The target is an anti-sigma factor antagonist from Phycisphaerales. The site is a mostly helical face with flanking loops, where hydrophobic side chains lie among polar and charged ones.

Target sequence: MAEANSGSLMVQHIGEAHVIEFMETNILDQIVIERIKEQMLGVIEKAGHPKILISFENVKHISSAMLGTLMAVNKAVKAAKGELRLCSIDKNLMEVFKLTRLDKVLKIHKNPQAALDPKFVGG

Starting binder sequence: DEDIDDIFERAFKDLDKFFNRIAKRNGNLSKVDVYAIFIKVFKFLSDAVYNGDDFDDDAIDFLKKKVGLSDSDVDDLFELFTDFFRELREDFQ

The predicted pose of the binder on its target:
Amino acid sequence: MAEANSGSLMVQHIGEAHVIEFMETNILDQIVIERIKEQMLGVIEKAGHPKILISFENVKHISSAMLGTLMAVNKAVKAAKGELRLCSIDKNLMEVFKLTRLDKVLKIHKNPQAALDPKFVGG
Amino acid sequence: DEDIDDIFERAFKDLDKFFNRIAKRNGNLSKVDVYAIFIKVFKFLSDAVYNGDDFDDDAIDFLKKKVGLSDSDVDDLFELFTDFFRELREDFQ
């Protein structure tokens, strides 16, 4: 099962930005979350000054462990002098970010079009 | 001072450990049930910490009767949330 979870994320490039999408609707399993963390940190490590957009388009539920992973990713992006943005967080999931005050710590955009502005994608 | 990212990461790890323990002890709670409990508890305690409200006895009874938390579970949960929101208030003031 370890090899099957390497596809938990879809990663593509738009300009200088790495756009990460989840393949899971419910991100509640610790093993899946640890693999997501490894994959995201790997993307950051390969990029020099990472421009990372994480899309929650398909995501309905996340555990507190996944929230912790987002903070580890944010720290890694900041350490690499990059920028992290999130987008496409639905109404119910946005309540989680607001209750935890993560909406004040993380840069959240409505959708990829809003998040992928010229300053972010390079141009 | 501890970086805000580290504060959040530590707090979320501690909360995850707490809810996983509750899920194991209560047997057949699904992960979606645990998520719903997390949201309800988080909203309730956030209001208590940020608004200076006393913890409502009815809410404590809900945690014990509906969620199955013991007295020590409730104490542990209050400690985790109090520490977490206290640190956030200091960082956001």
């Amino acid at each position: 099962m370890a090899e099957a979870n390497s596809g938990s994320l879809m990663v593509q490039h738009i300009g200088e930005a790495h756009v990460i999408e989840f393949m899971e609707t419910n991100i509640l399993d610790q093993i899946v979350i640890e693999r997501i963390k490894e994959q995201m940190l790997g993307v950051i490590e390969k990029a020099g000054h990472p421009k990372i957009l994480i899309s929650f388009e398909n995501v309905k539920h996340i555990s507190s462990a996944m929230l912790g992973t987002l903070m580890a990713v944010n720290k890694a992006v900041k350490a690499a002098k990059g920028e992290l943005r999130l987008c496409s967080i639905d109404k119910n999931l946005m309540e989680v970010f607001k209750l935890t005050r993560l909406d004040k710590v993380l840069k959240i955009h409505k959708n990829p079009q809003a998040a992928l502005d010229p300053k972010f994608v390079g141009g | 001072d501890e970086d805000i990212d580290d504060i959040f990461e530590r707090a979320f790890k501690d909360l995850d450990k707490f809810f996983n323990r509750i899920a194991k002890r209560n047997g057949n709670l699904s992960k979606v049930d645990v998520y719903a409990i997390f949201i309800k508890v988080f909203k309730f305690l956030s209001d208590a910490v940020y608004n200076g409200d006393d913890f409502d006895d009815d809410a404590i009874d809900f945690l014990k009767k509906k969620v199955g938390l013991s007295d020590s579970d409730v104490d542990d949960l209050f400690e985790l949330f109090t520490d977490f929101f206290r640190e956030l208030r200091e960082d956001f003031q």

Every structure and binding effect here is a computed prediction; none of these binders has been made or tested. Mutations are always in the binder, and each candidate is built from and compared with the running best, initially the starting design.

## Candidate 1

What happens with F12W in helix 1 and L88F in helix 4?

Result: A large loss is predicted, with no reliable bound structure. Binder Phe12 normally lies against target Ser64, Leu67, Gly68, Met71, Thr100 and Leu102, while binder Leu88 meets target Arg101. Both replacements are bulkier, so crowding is plausible, but either could be responsible.

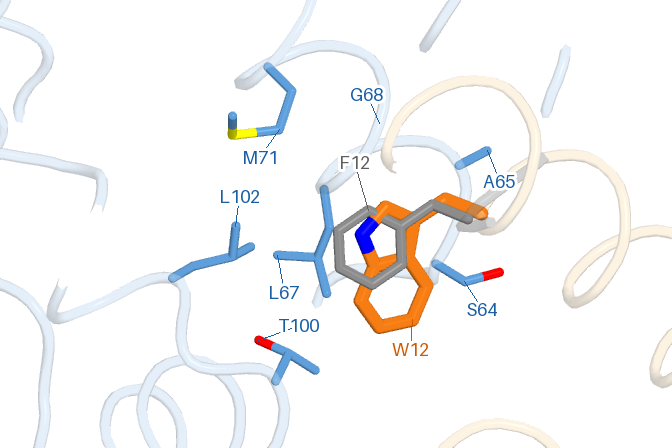
F12W is shown near target Leu67, Met71 and Leu102, with the old side chain gray, the new one orange and target residues blue. Throughout, dashed lines are the polar contacts of just the one model drawn; the discussion ignores those that don't recur across predictions.

## Candidate 2

How do D5V and F8Y, both in helix 1, fare?

Result: The pair is predicted to be neutral, and the running best stands. Tyr8 keeps Phe8's packing against target Met71 and Leu102 and adds hydrogen bonds to the backbone of Thr100 and Arg101. Val5 gives up Asp5's hydrogen bond to target Asn74 and salt bridge to Lys78. These changes may cancel.

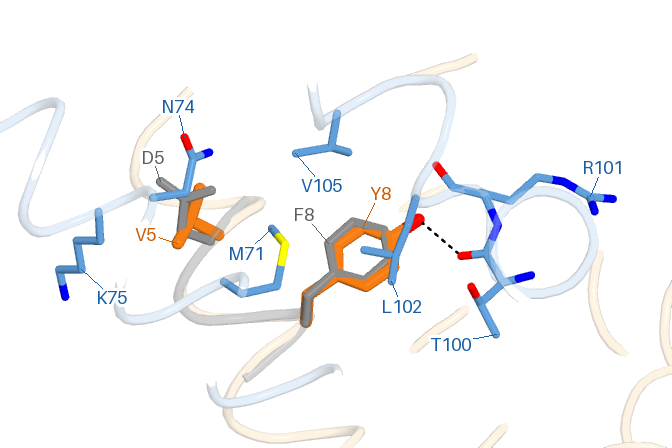
F8Y and D5V are shown with target Met71, Asn74, Thr100 and Arg101.

## Candidate 3

What follows from F8H in helix 1 and I39Q in helix 2?

Result: They are predicted to be deleterious, and the binder's placement becomes uncertain. Phe8 normally covers target Met71, Leu102 and Val105, and Ile39 touches target Val96. Making both more polar may weaken these hydrophobic contacts, though neither mutation is isolated.

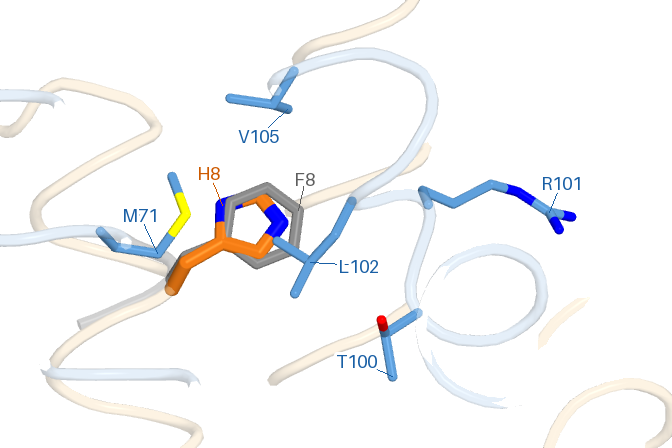
F8H is shown with target Met71, Leu102 and Val105.

## Candidate 4

What does F8Y do alongside K43R in helix 2?

Result: This is a predicted gain, and both mutations enter the running best. Tyr8 retains its packing on target Met71, Leu102 and Val105, and its hydroxyl can now hydrogen-bond to the Thr100 backbone. Arg43, like the lysine, pairs with target Glu95 and rests on Leu99. Either the added bond or arginine's broader charged group could help.

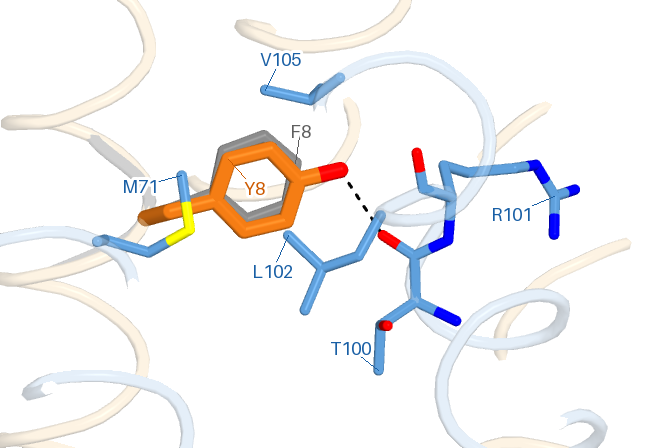
F8Y is shown with target Met71, Thr100, Leu102 and Val105.

## Candidate 5

How does the binder respond to D16L and N20L in helix 1?

Result: The pair is predicted to be strongly deleterious, leaving no dependable pose. In the running best, Asp16 sits against target Ala65 and Asn20 only brushes target Gln30. This edge may prefer polar partners, but those sparse contacts do not explain so large a loss.

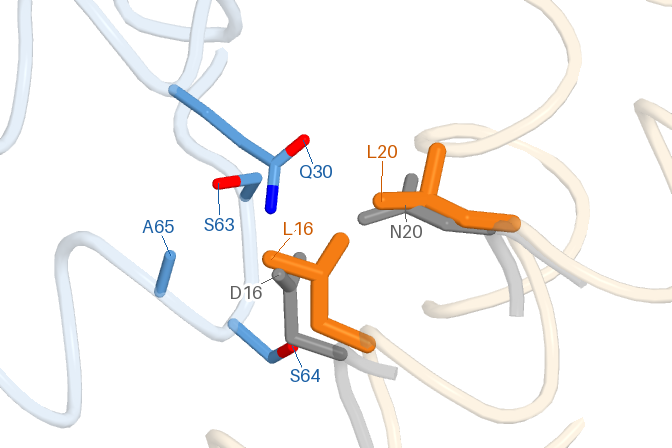
D16L and N20L are shown with target Gln30, Ser64 and Ala65.

## Candidate 6

What comes of E9R in helix 1 and Y35R in helix 2?

Result: A loss is predicted. Arg9 forfeits Glu9's salt bridge with target Lys37 and brings positive charge close to Lys75. Arg35 touches only target Leu28, whereas Tyr35 covers His61, Ile62 and Val96. Repulsion and lost aromatic packing could both contribute.

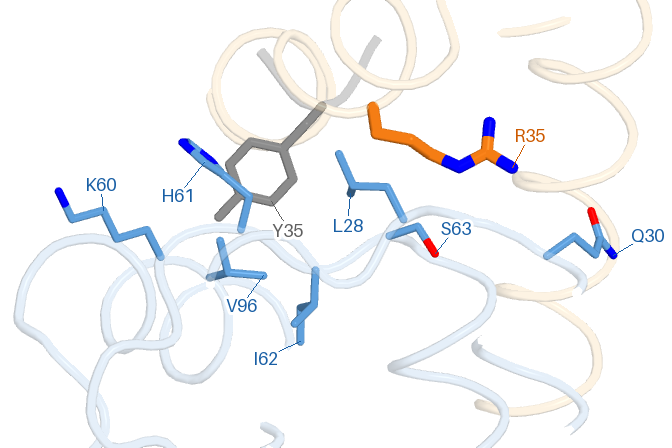
Y35R is shown with target Leu28, His61, Ile62 and Val96.

## Candidate 7

What is the effect of F12L and N20G in helix 1 with Y50L in helix 2?

Result: The predicted loss is large. Leu12 still meets target Ser64, Leu67 and Gly68, adding a backbone hydrogen bond with Ser64, but misses Thr100 and Leu102. Gly20 loses a faint contact with target Gln30, while Leu50 settles on target Arg101. An underfilled pocket is one likely cost, and glycine may also loosen the helix.

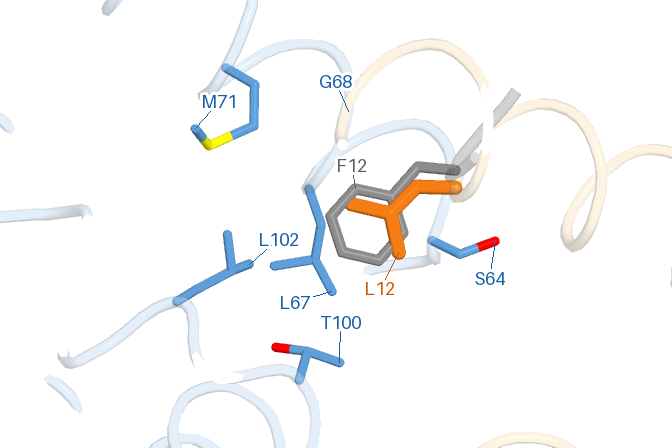
F12L is shown with target Ser64, Leu67, Thr100 and Leu102.

## Candidate 8

How do I4V in helix 1 and R43H in helix 2 perform?

Result: Together they are predicted to be deleterious. Val4 keeps the contact with target Val105. His43 stays on target Leu99 but loses the salt bridge to Glu95. Histidine is shorter than arginine and mostly uncharged, making it the likelier cause.

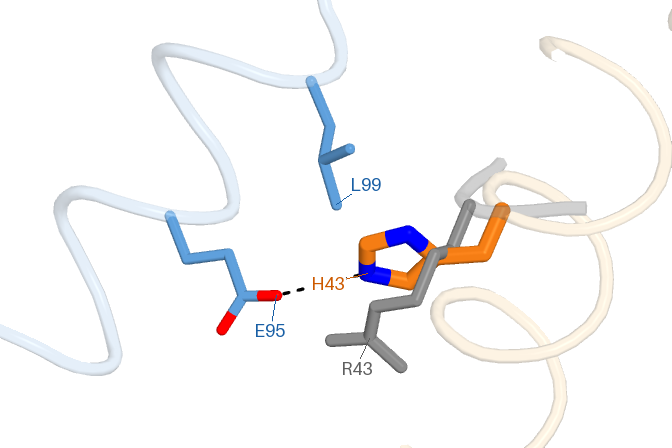
R43H is shown with target Glu95 and Leu99.

## Candidate 9

What happens with D16M in helix 1 and I39Y in helix 2?

Result: A large loss is predicted, and the complex cannot be modelled reliably. Met16 removes the charge beside target Ala65, while Tyr39 puts a large ring where isoleucine meets target Val96. The outcome echoes the D16L candidate, although crowding at position 39 could also explain it.

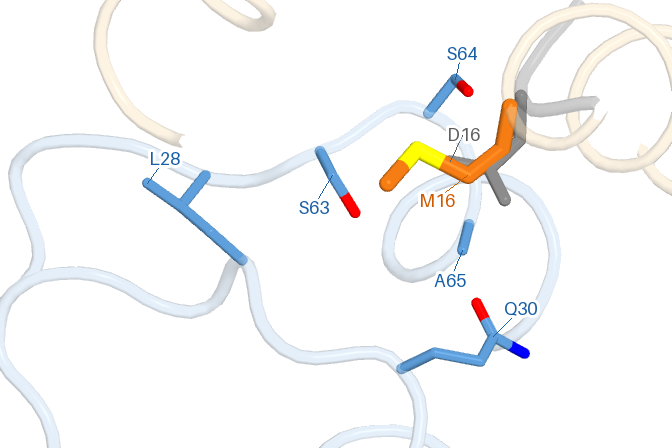
D16M is shown with target Gln30, Ser64 and Ala65.

## Candidate 10

How do F12D and N20T in helix 1 fare with K31A in helix 2?

Result: The combination is predicted to be strongly deleterious, with no trustworthy pose. Asp12 would place a charge in the largely hydrophobic pocket around target Leu67 and Leu102, which is probably costly. Ala31 also removes the long side chain resting on target Leu28, while Thr20 alters only a marginal contact with target Gln30.

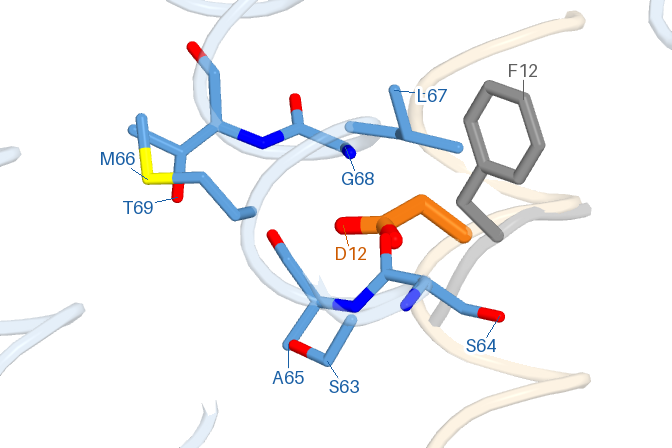
F12D, laid onto the earlier design's pose, is shown with target Ser64, Leu67 and Gly68.

## Candidate 11

What follows from Y8K in helix 1 and F92L in helix 4?

Result: The pair is predicted to be beneficial and joins the running best. Lys8 keeps only target Met71, losing tyrosine's other packing and its hydrogen bond. Leu92 keeps target Lys104 but leaves Arg101 and Val105.

These local losses do not explain the gain. Elsewhere, binder Phe38 and Phe84 reach target Thr100, and binder Lys13 pairs with target Glu34. Removing two rings may let the helices settle differently.

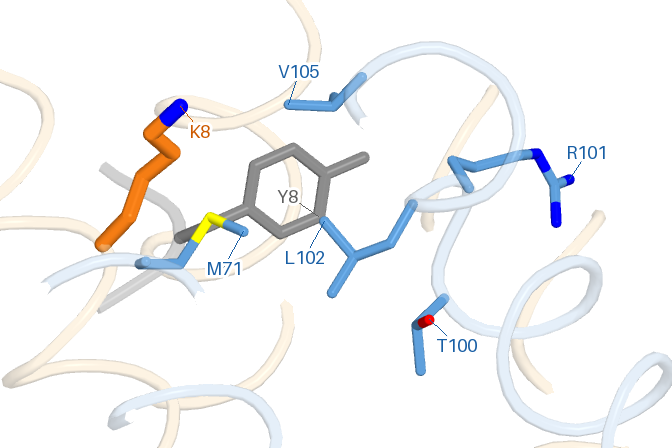
Y8K is shown with target Met71, Thr100, Leu102 and Val105.

## Candidate 12

What does K8Y do together with Y35E?

Result: The prediction is a loss. Tyr8 recovers its packing and its hydrogen bond to the target Thr100 backbone. Glu35 touches target Ser63 and bonds to the Ser64 backbone, but abandons Leu28, His61, Ile62 and Val96. The bridge from binder Lys13 to target Glu34 also disappears. As with Y35R, a charged side chain seems a poor substitute for the ring, though Tyr8 may share the blame.

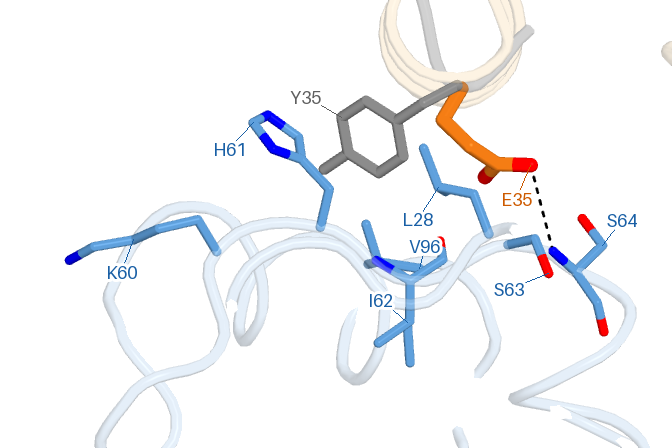
Y35E is shown with target Leu28, His61, Ile62, Ser64 and Val96.

## Candidate 13

What comes of R43I in helix 2 and D91F in helix 4?

Result: A large loss is predicted, without a credible bound structure. Isoleucine cannot reproduce Arg43's salt bridge to target Glu95, consistent with the R43H candidate. Phe91 also adds bulk where aspartate only grazes target Val105, so the cause remains uncertain.

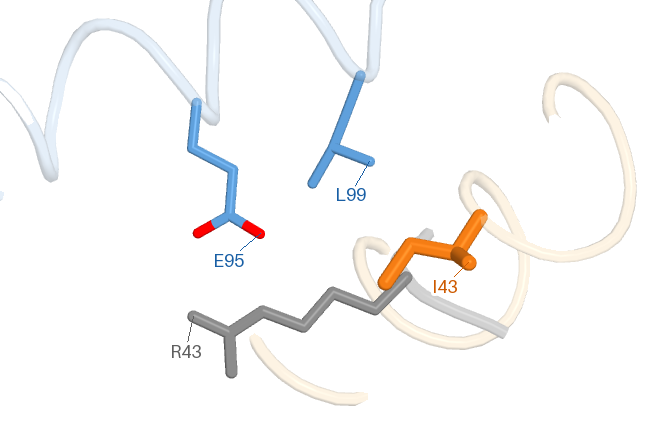
R43I, laid onto the earlier design's pose, is shown with target Glu95 and Leu99.

## Candidate 14

How does E9I in helix 1 fare with V32L and I39V in helix 2?

Result: The trio is predicted to be beneficial and becomes part of the running best. Ile9 trades the salt bridge with target Lys37 for hydrophobic packing on Met71, still touching Ala72. The longer Leu32 turns a glancing contact into packing on target Leu28 and His61. Val39 only skims target Val96 and Leu99.

Binder Phe38 also gains target Leu67, and binder Leu88 gains target Thr100. Closer nonpolar packing may outweigh the lost charge pairs, but no single mutation can be credited.

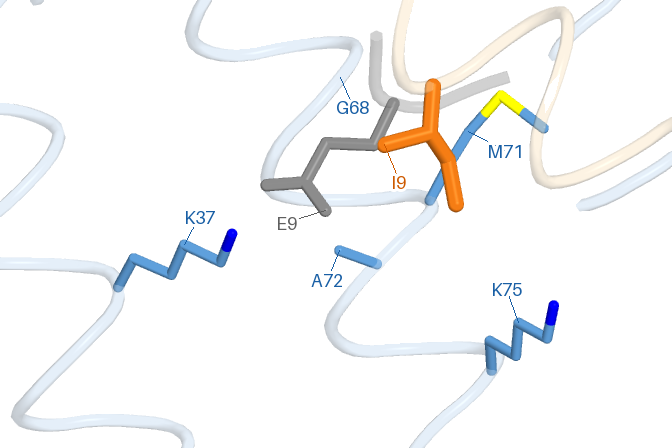
E9I is shown with target Lys37, Met71 and Ala72.

## Candidate 15

What is the effect of Y50F in helix 2 and F85L in helix 4?

Result: A loss is predicted. Neither original residue holds a steady target contact; Phe50 now lies on target Arg101 and Leu85 brushes it. Binder Asp47 also pairs with that arginine, but binder Leu88 leaves target Thr100, and binder Asp16 loses its backbone hydrogen bond with target Ser64. The binder may shift at the expense of more useful contacts.

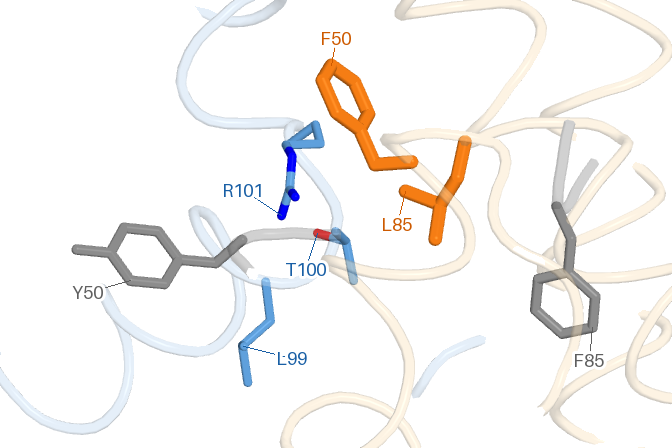
Y50F and F85L are shown with target Thr100 and Arg101, the old binder laid onto the new pose.

## Candidate 16

How do K8Y and Y50F perform together?

Result: They are predicted to be deleterious. Tyr8 extends beyond target Met71 to Leu102 and Val105 and bonds to the backbone of Thr100 and Arg101, while Phe50 rests on target Arg101. Binder Asp3 loses its salt bridge to target Lys75, and binder Phe12 its backbone bond with target Ser64. The added contacts bring no benefit, perhaps because they disturb the fit of helix 1.

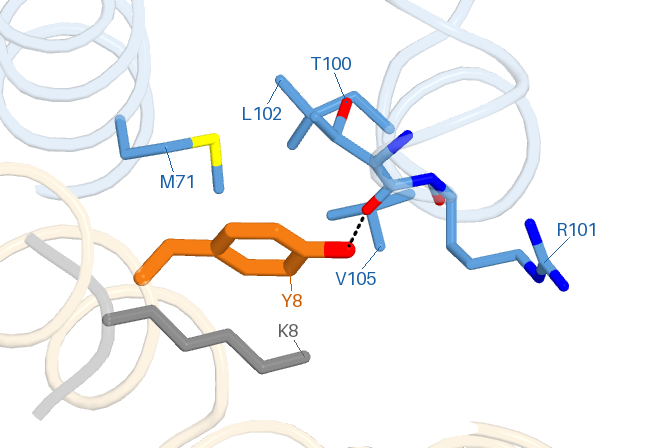
K8Y is shown with target Met71, Thr100, Arg101 and Leu102.

## Candidate 17

What happens when Y50F accompanies L88V in helix 4?

Result: This pairing gives a predicted loss. Phe50 reaches target Thr100 and Arg101, but the shorter Val88 loses Leu88's contact with Thr100. Binder Asp47 again pairs with target Arg101, while binder Asp91 leaves it and binder Asp16 loses its backbone bond with target Ser64. Every Y50F candidate falls behind, which casts suspicion on that mutation without isolating it.

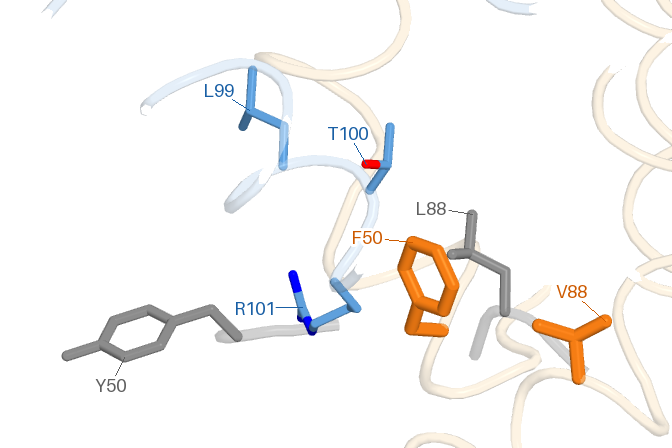
L88V and Y50F are shown with target Thr100 and Arg101, the old binder laid onto the new pose.

## What the predictions favor

The overall best is candidate 14, carrying F8K, E9I, V32L, I39V, K43R and F92L relative to the start. It shows a large predicted gain over the starting design, and its interface is modelled with confidence.

Final binder sequence: DEDIDDIKIRAFKDLDKFFNRIAKRNGNLSKLDVYAIFVKVFRFLSDAVYNGDDFDDDAIDFLKKKVGLSDSDVDDLFELFTDFFRELREDLQ

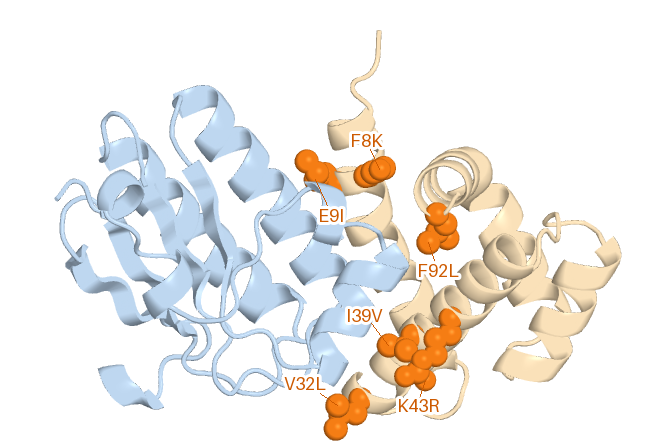
The final complex is shown with the target pale blue, the binder pale orange and side chains that differ from the start as orange spheres.

The predictions favor a well-fitted hydrophobic center. Binder Phe12 fills the pocket around target Leu67, Gly68, Met71 and Leu102, while binder Phe38, Phe42 and Leu88 gather around target Thr100. Binder Tyr35 and Leu32 cover target Leu28 and His61, and binder Ile9 suits target Met71 and Ala72.

Around that center, they favor a long positive side chain at binder position 43 for target Glu95, aspartate at 16 near target Gln30 and Ser64, and acidic residues at 3 and 6 facing target Lys75. Rings at binder positions 8 and 92 appear dispensable, as lysine and leucine serve well together.

Because mutations come in combinations, the cautions are inferences. The predictions argue against resizing or charging binder position 12, placing charge at 35, making 16 hydrophobic, removing the charge at 43, or adding bulk or polarity at 39. They also discourage new contacts with target Arg101 that come at the expense of the existing fit.